Nanobody side chains against a cupin surface

The surface covered by this nanobody was a stretch of beta strands and adjoining loops on a quercetin dioxygenase-like cupin family protein from Actinoplanes. It mixed hydrophobic side chains with histidines, arginines and a glutamate.

Target sequence: MEIVRPEPETLRQISHHGSVGLTAQALLRTGSVAMTVLRVAPGGEIGDHPALRDQTLLITEGAGQVRSGDGPWHDVIAGDAVRWAAGESHTTRSAPGLTAVAVEVA

Starting nanobody: QWQLVESGGGLVQAGGSLRLSCTASGFTLSDYNVGWYRQTAGNEREWVAFILDDGRTFYADSVKGRFTISRDNAKNTVYLQMNSLKPEDTAVYYCAAVGFFLWGEWHWGQGTPVTVSS

The two are predicted to dock like this:
């Protein structure tokens, strides 16, 4: 049994795609599945980028907004899951801050 | 040691075409998902096109139907064919290689400037 506990000292800063206030840590990485915890600081953003595989974003804490491409923003809260198909461009932002788990499947 | 080197940028008239190349040395590019990005002064890099390690391709809406990404594994190279160029396509174009997982390590080139005059 292994416990993985994402703490401030283990979370890595992510600035890809113009992201602001984003930190991340891997929870699981295999040849077919990745699970990554993502933390968005208050006022932060995960900048627009394509899903390279089918992706599920599970919101575990906080609230924010998501959109597909240049489409309208949709509100999300803890307990919500957002699914994007491979090739779908998307953005996430959060005024209060949020924590989520991204799951990518080959 | 690994490198990505972009080439093929330059000055072109609106409606013209350019072909960008991204060649890897020190690693096998076919093991990676490869993207083209572009950046204008004072703005963040934006993605343009991706080709996955399994050959699937994706395009930003602003370039669909005009740009084509392709891969030549024998030359360890990825191409971006840019047709019907517009002044809005003026940017520095960057090649990036990333493994299976988007949140992993990224390898970036130095960029190749493209200017589209009206």
């Amino acid at each position: 049994m292994e416990i993985v506990r994402p703490e401030p000292e283990t979370l890595r800063q992510i600035s890809h795609h113009g992201s602001v206030g984003l930190t991340a840590q891997a929870l699981l990485r295999t040849g077919s599945v990745a699970m990554t915890v993502l933390r968005v600081a208050p006022g932060g953003e995960i900048g627009d980028h394509p899903a390279l595989r089918d992706q599920t974003l599970l919101i575990t804490e906080g609230a924010g907004q998501v959109r597909s491409g240049d489409g309208p923003w949709h509100d999300v809260i803890a307990g919500d899951a957002v699914r994007w198909a491979a090739g779908e461009s998307h953005t996430t932002r959060s005024a209060p801050g949020l924590t989520a788990v991204a799951v990518e499947v080959a | 040691q690994w490198q990505l080197v972009e080439s093929g940028g330059g000055l072109v008239q609106a409606g013209g075409s350019l072909r960008l190349s991204c060649t890897a040395s020190g690693f096998t590019l076919s093991d990676y998902n490869v993207g083209w990005y572009r950046q204008t002064a004072g703005n963040e890099r934006e993605w343009v096109a991706f080709i996955l390690d399994d050959g699937r391709t994706f395009y930003a809406d602003s370039v669909k139907g005009r740009f084509t990404i392709s891969r030549d594994n024998a030359k360890n190279t990825v191409y971006l064919q840019m047709n019907s160029l517009k002044p809005e396509d003026t940017a520095v174009y960057y090649c990036a290689a990333v493994g299976f997982f988007l949140w992993g390590e990224w390898h970036w080139g130095q960029g190749t400037p493209v200017t589209v005059s009206s």

All structures, and all verdicts on whether binding rose, fell or held steady, came from computation rather than measurement. Residues were numbered sequentially along each chain, without an antibody scheme. Each variant was made from the running best, initially the starting nanobody, and compared with it.

The first variant was N33->Q + F50->V + F101->M, a swap in each of the binder's CDR loops. N33 had touched target L52, F50 target P50 and L52, and F101 target R29 and A34. It was predicted to bind worse. No reliable complex emerged, so the loss of aromatic surface was only a possible cause.

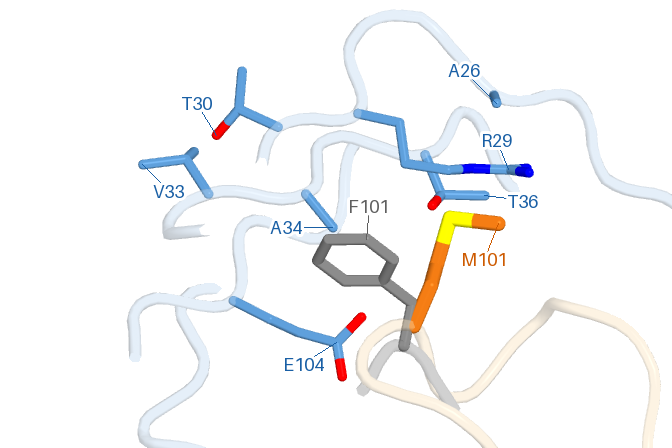
F101->M near target R29, A34 and E104, with the old side chain gray, the new one orange and target residues blue. Throughout, dashed lines are the polar contacts of just the one model drawn; the text goes by what most predictions agree on, which may be fewer bonds.

Next came L52->R + F101->V + W106->E. The binder's L52, in CDR2, had rested against the target's own L52, while in CDR3 F101 had met target R29 and A34, and W106 target H16 and H17. Computed binding stayed about level, and the swaps were not kept. The arginine hydrogen-bonded to the backbone of target L52 but sat near the like charge of target R53. The valine touched target E104, and the glutamate hydrogen-bonded to target H16. Gains and losses may have cancelled.

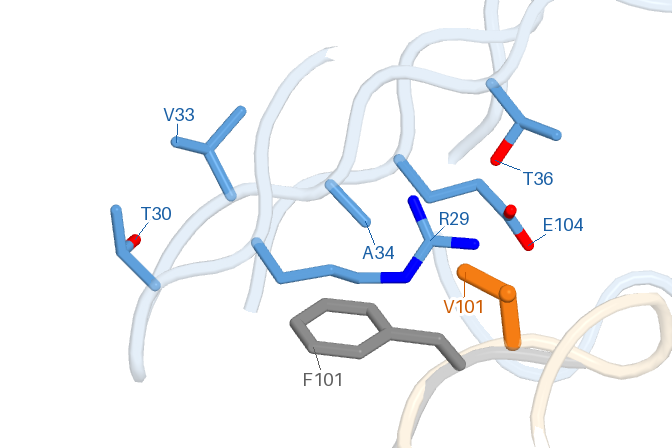
F101->V beside target R29, A34 and E104.

In F50->L + D53->K + F101->L, the rings facing target P50, L52, R29 and A34 became leucines, and the CDR2 aspartate paired with target R53 became positive. Computed binding went down sharply. The new contacts were uncertain, but turning a salt bridge into a repulsion plausibly contributed.

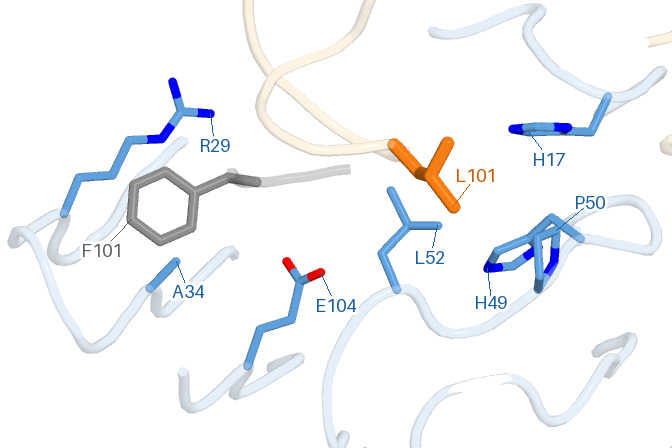
F101->L, laid onto the earlier design's pose, near target R29, A34 and E104.

F58->Y added a hydroxyl to a CDR2 ring that had lain against target A86 and G87. This was predicted to weaken binding. The variant could not be placed with confidence, though the spot may have had little room for an added polar group.

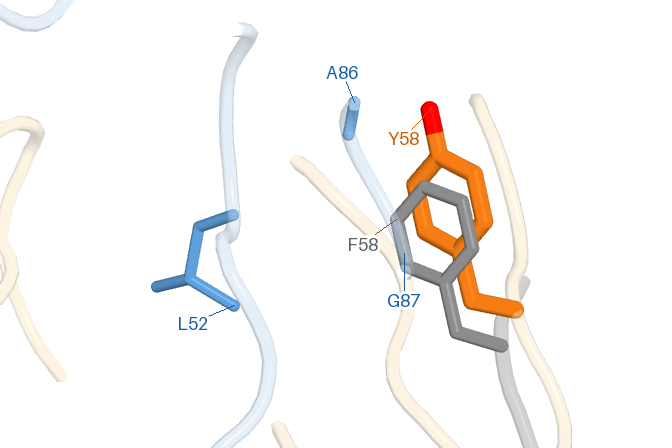
F58->Y beside target L52, A86 and G87.

F50->T + R56->Y changed the CDR2 ring over target P50 and L52 and an arginine close to target R53. The pair was predicted to be very harmful. There was no dependable structure, but any relief of charge repulsion seemed to be outweighed, perhaps by loss of the ring.

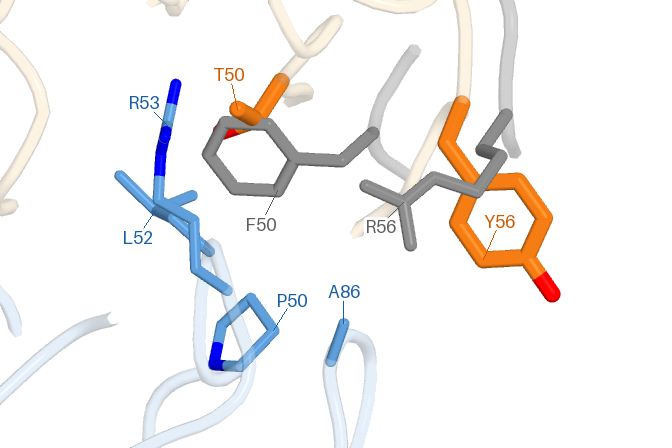
F50->T + R56->Y near target P50, L52 and R53.

L52->N + F58->W put a polar group where the binder had touched target L52 and enlarged the ring by target A86 and G87. Computed binding went down. With the geometry unresolved, lost hydrophobic contact could not be told apart from crowding.

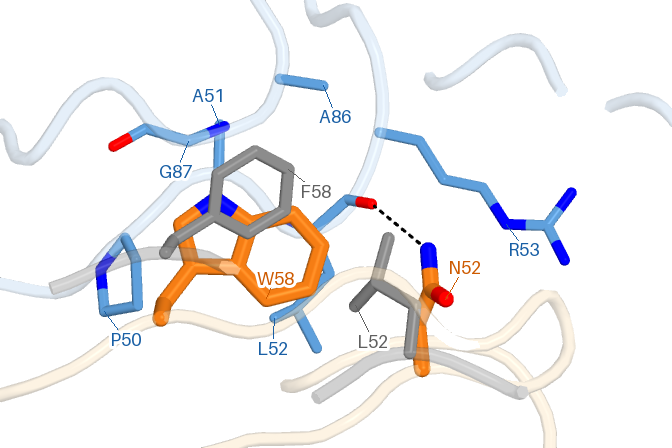
L52->N + F58->W near target L52, A86 and G87.

L29->A + L102->D + G104->D brought negative charge into CDR3. L102 had touched target H49 and L52, G104 had only grazed target R12 and R29, and L29 in CDR1 had no lasting contact. The set was predicted to be harmless but was not carried forward. Binder D104 formed a salt bridge with target R29. Binder D102 lost target H49 and made a backbone hydrogen bond to target E104, whose negative charge lay near its own. A favorable charge pairing may have offset an unfavorable one.

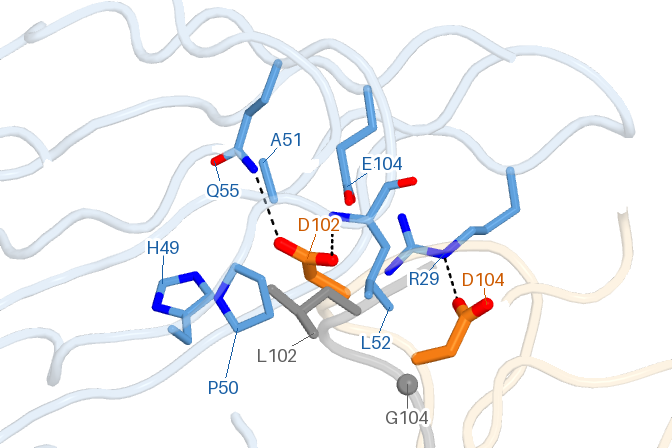
L102->D + G104->D among target R29, H49, L52 and E104.

N33->Y + L102->R enlarged two binder residues that had bordered target L52, the second also touching target H49. This variant was predicted to bind far worse. Crowding was a reasonable guess, but no trustworthy pose was available to check it.

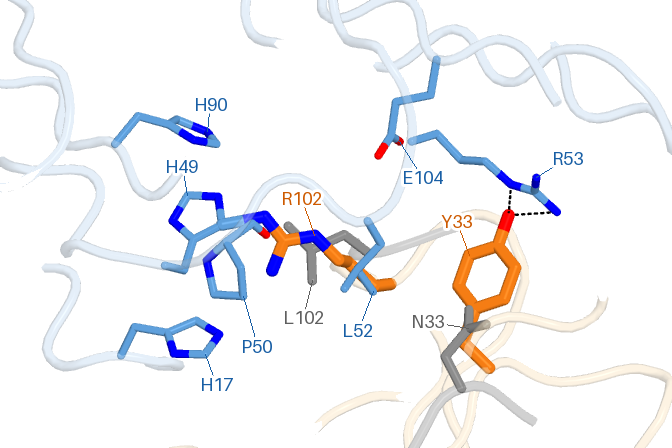
N33->Y + L102->R near target H49, L52 and R53.

R56->D + F101->E + W106->Q replaced the arginine near target R53, the ring against target R29 and A34, and the tryptophan against target H16 and H17. Predicted binding hardly moved, so the running best stood. Binder D56 found no steady partner, E101 formed a salt bridge with target R29, and Q106 hydrogen-bonded to target H16. These polar contacts may have made up for the missing rings.

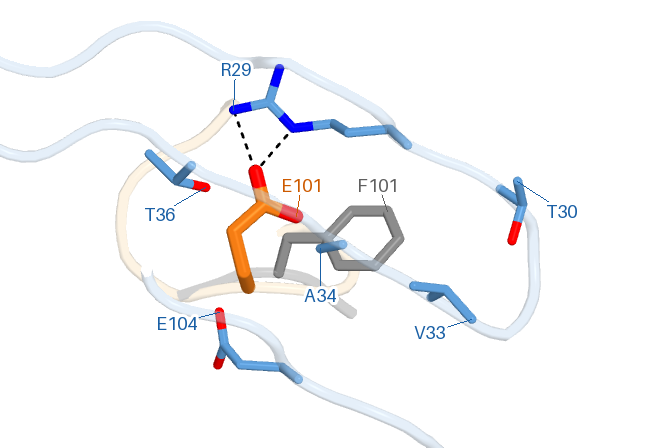
F101->E beside target R29, A34 and E104.

L52->Y + F58->K + F101->Q altered the binder's hydrophobic contacts with target L52, with A86 and G87, and with R29 and A34, respectively. The combination was predicted to weaken binding greatly. It gave no convincing complex, and no single swap could be blamed.

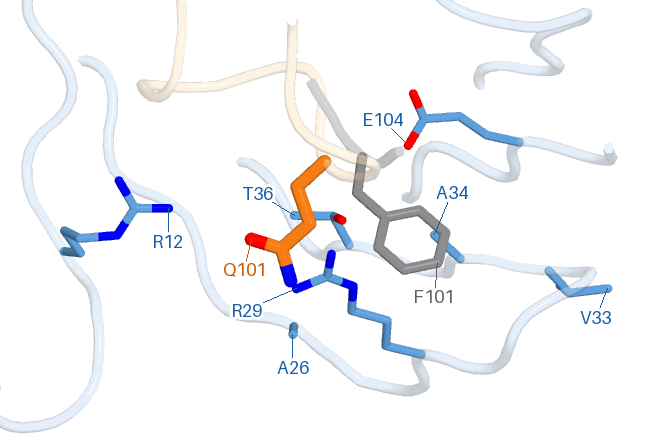
F101->Q near target R29, V33 and A34.

F50->G + L52->W removed one CDR2 side chain and enlarged another. Both had touched target L52, and F50 had also covered target P50. Computed binding fell steeply. The arrangement was uncertain, but a bigger neighbor apparently could not stand in for the phenylalanine.

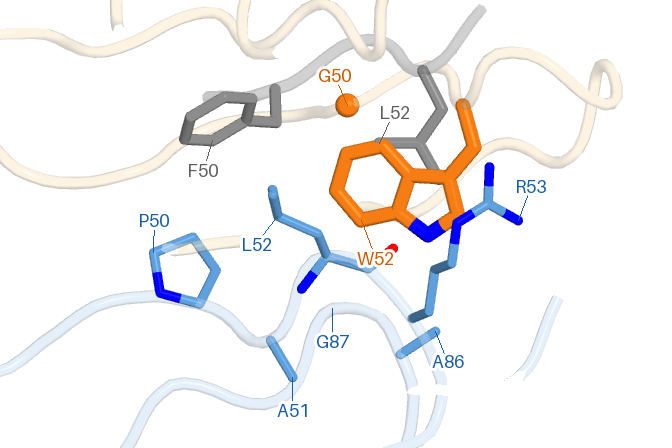
F50->G + L52->W near target P50, L52 and R53.

F100->R + F101->Y changed adjacent CDR3 rings. F100 had touched target S32, R53, V105 and A106, and F101 target R29 and A34. The variant was predicted to bind better and became the running best. Binder R100 kept contact with target A106 and hydrogen-bonded to the backbone of target G31, despite lying near target R53. Binder Y101 hydrogen-bonded to the target backbone from T30 to V33 and touched target V33, A34 and E104. Engaging that backbone probably helped, although neither swap was tested alone.

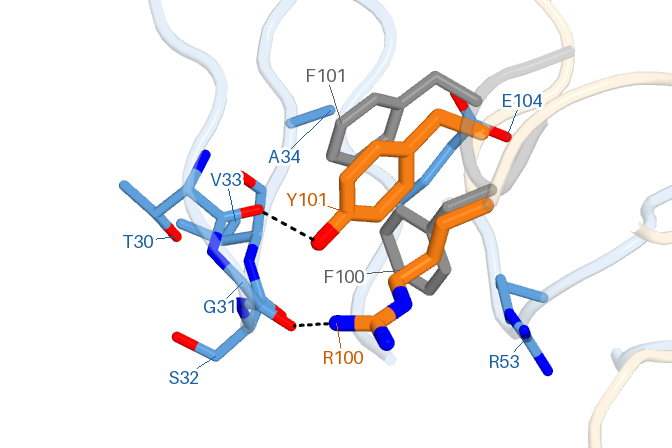
F100->R + F101->Y beside target T30, G31, S32, V33 and R53.

G104->D was then made by itself, at the CDR3 glycine that had brushed target R12 and R29. Computed binding went up by a large margin, and the swap joined the running best. The aspartate lay against target R29 and formed a salt bridge with it, the likely source of the gain. The same swap had been part of an earlier neutral variant, where its companions or the different neighboring residues may have hidden its value.

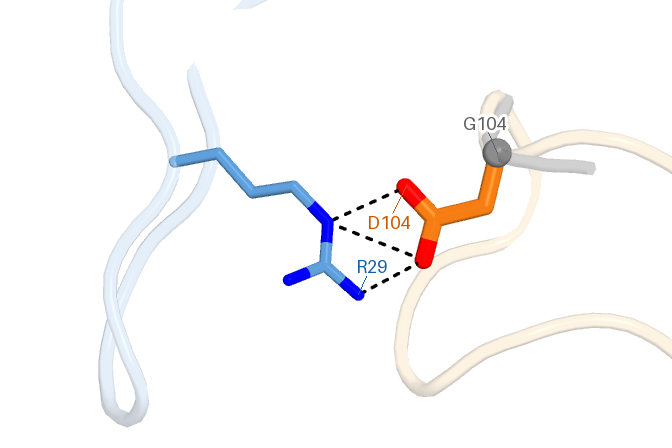
G104->D beside target R29.

L52->I moved the branch point of the binder leucine that rested on target L52. It was predicted to be harmful. The isoleucine still touched the same residue, so the contacts did not explain the drop.

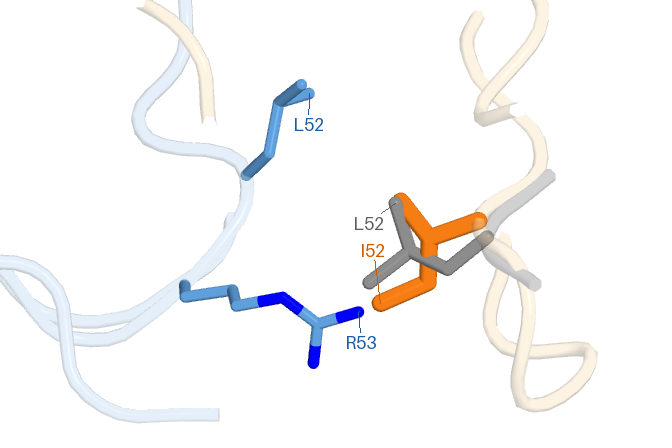
Binder L52->I beside target L52 and R53.

W106->L replaced the CDR3 tryptophan that lay against target H16 and H17 and, in the running best, hydrogen-bonded to H16. The variant was predicted to bind much worse. Leucine kept only a nonpolar contact with target H16. Elsewhere, binder Y37 lost its hydrogen bond to target H17, and binder D54 and R100 lost polar links to target R53. Glutamate and glutamine had been tolerated here in combinations, suggesting that the histidines suited an aromatic or polar partner, and leucine was neither.

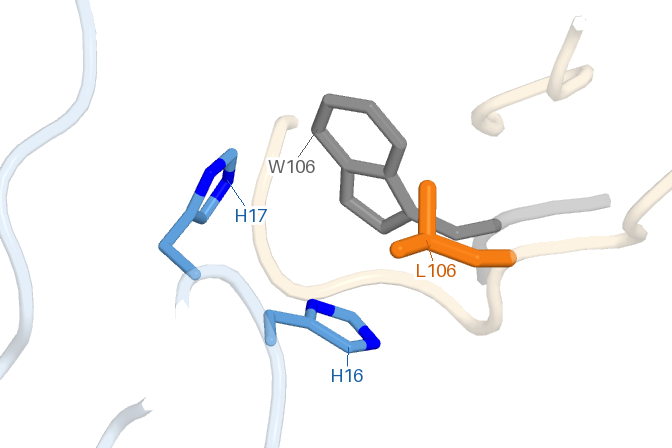
W106->L beside target H16 and H17.

R56->K + L102->V was a conservative pair. R56 had sat near target R53, while L102 had touched target H49 and L52 and made a backbone hydrogen bond to target E104. Computed binding was essentially unchanged, and neither swap was kept. Valine preserved those contacts, and lysine had no regular partner. The salt bridge from binder D54 and the hydrogen bond from binder W106 disappeared, which suggested that neither was essential.

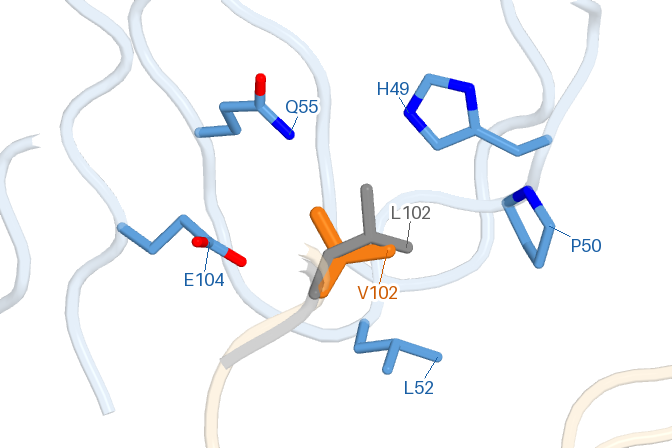
L102->V among target H49, L52 and E104.

L52->V + W103->Y shrank the binder leucine on target L52 and the CDR3 tryptophan nestled among target H16, L22, T36, L38, I46 and H49. Together they were predicted to weaken binding. Valine scarcely reached the target. Tyrosine kept the backbone hydrogen bond to target R12 and touched target T36, L38 and A102, but lost the rest of the pocket. Poorer filling at either site could have been responsible.

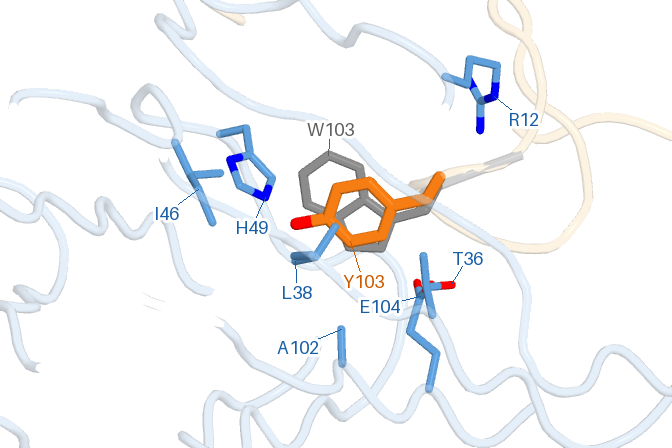
W103->Y among target R12, T36, L38, I46 and H49.

F58->K + R100->Y + W106->L changed the ring on target A86 and G87, the arginine hydrogen-bonded to target G31 and R53, and the tryptophan on target H16 and H17. Computed binding dropped a long way. No credible pose was found, but W106->L alone had already carried a large predicted cost.

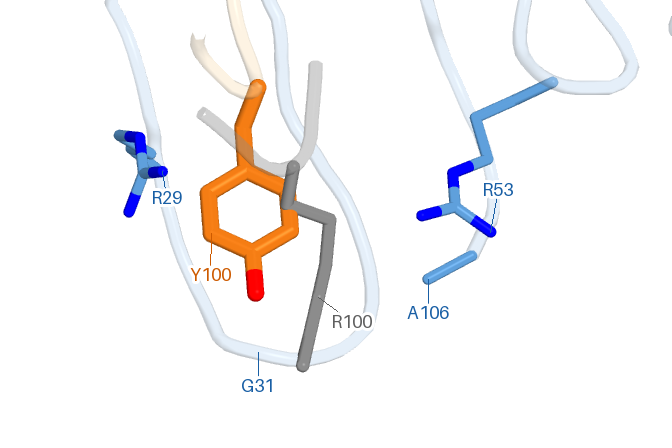
R100->Y, laid onto the earlier design's pose, near target G31, R53 and A106.

V34->I + Y101->F + L102->F combined a CDR1 position lacking steady target contact with two in CDR3. Y101 had hydrogen-bonded to the target backbone from T30 to V33, and L102 had touched target H49 and L52. The set was predicted to be helpful and became the running best. Binder I34 still had no steady contact. Binder F101 gave up the hydrogen bonds but lay against target R29, S32, V33, A34, R53, E104 and A106, so the hydroxyl appeared dispensable. Binder F102 kept the leucine's contacts and added target H16 and H17. That wider reach was a plausible reason for the gain, though no swap was isolated.

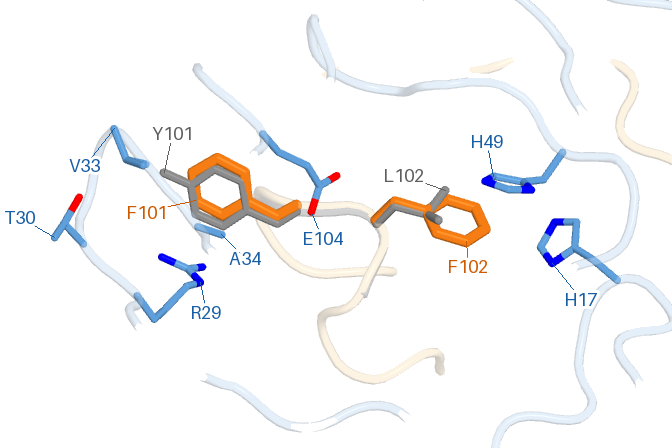
Y101->F + L102->F among target H17, R29, V33, H49 and E104.

That variant was the best overall and was predicted to bind far better than the start, with a confidently modelled interface. Its net swaps were V34->I + F100->R + L102->F + G104->D, since position 101 had returned to phenylalanine.

Final nanobody: QWQLVESGGGLVQAGGSLRLSCTASGFTLSDYNIGWYRQTAGNEREWVAFILDDGRTFYADSVKGRFTISRDNAKNTVYLQMNSLKPEDTAVYYCAAVGRFFWDEWHWGQGTPVTVSS

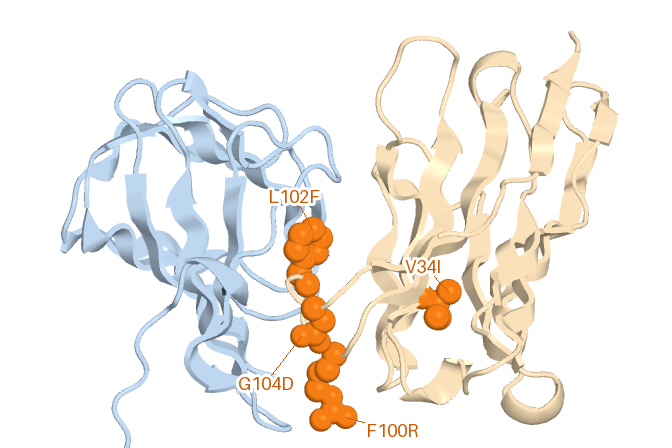
The whole final complex, with the target pale blue, the binder pale orange and side chains that differ from the start as orange spheres.

Against this target, the predictions favored a CDR3 rich in aromatic rings and flanked by well-placed charges. The clearest gain came from an aspartate at binder position 104, paired with target R29. Around it, the preferred design had an aromatic ring at 101 by target V33 and A34, phenylalanine at 102 among the target histidines, tryptophan at 103 in the pocket lined by target L22, L38 and I46, and tryptophan at 106 against target H16 and H17. Arginine at 100 reached the backbone of target G31, though its benefit, like that of F102, was seen only in combination.

In CDR2, the predictions favored keeping F50 and L52 over the target's P50 and L52 patch, F58 against target A86 and G87, and aspartates facing target R53. Binder framework residues Y37, E44 and W47 also made contact but were never varied. The single swaps predicted to do harm were F58->Y, L52->I and especially W106->L, so even conservative changes deserved caution. On the weaker evidence of combined swaps, the predictions also argued against removing the ring at binder position 50, reversing the charge at 53, putting arginine at 102 or shrinking the tryptophan at 103.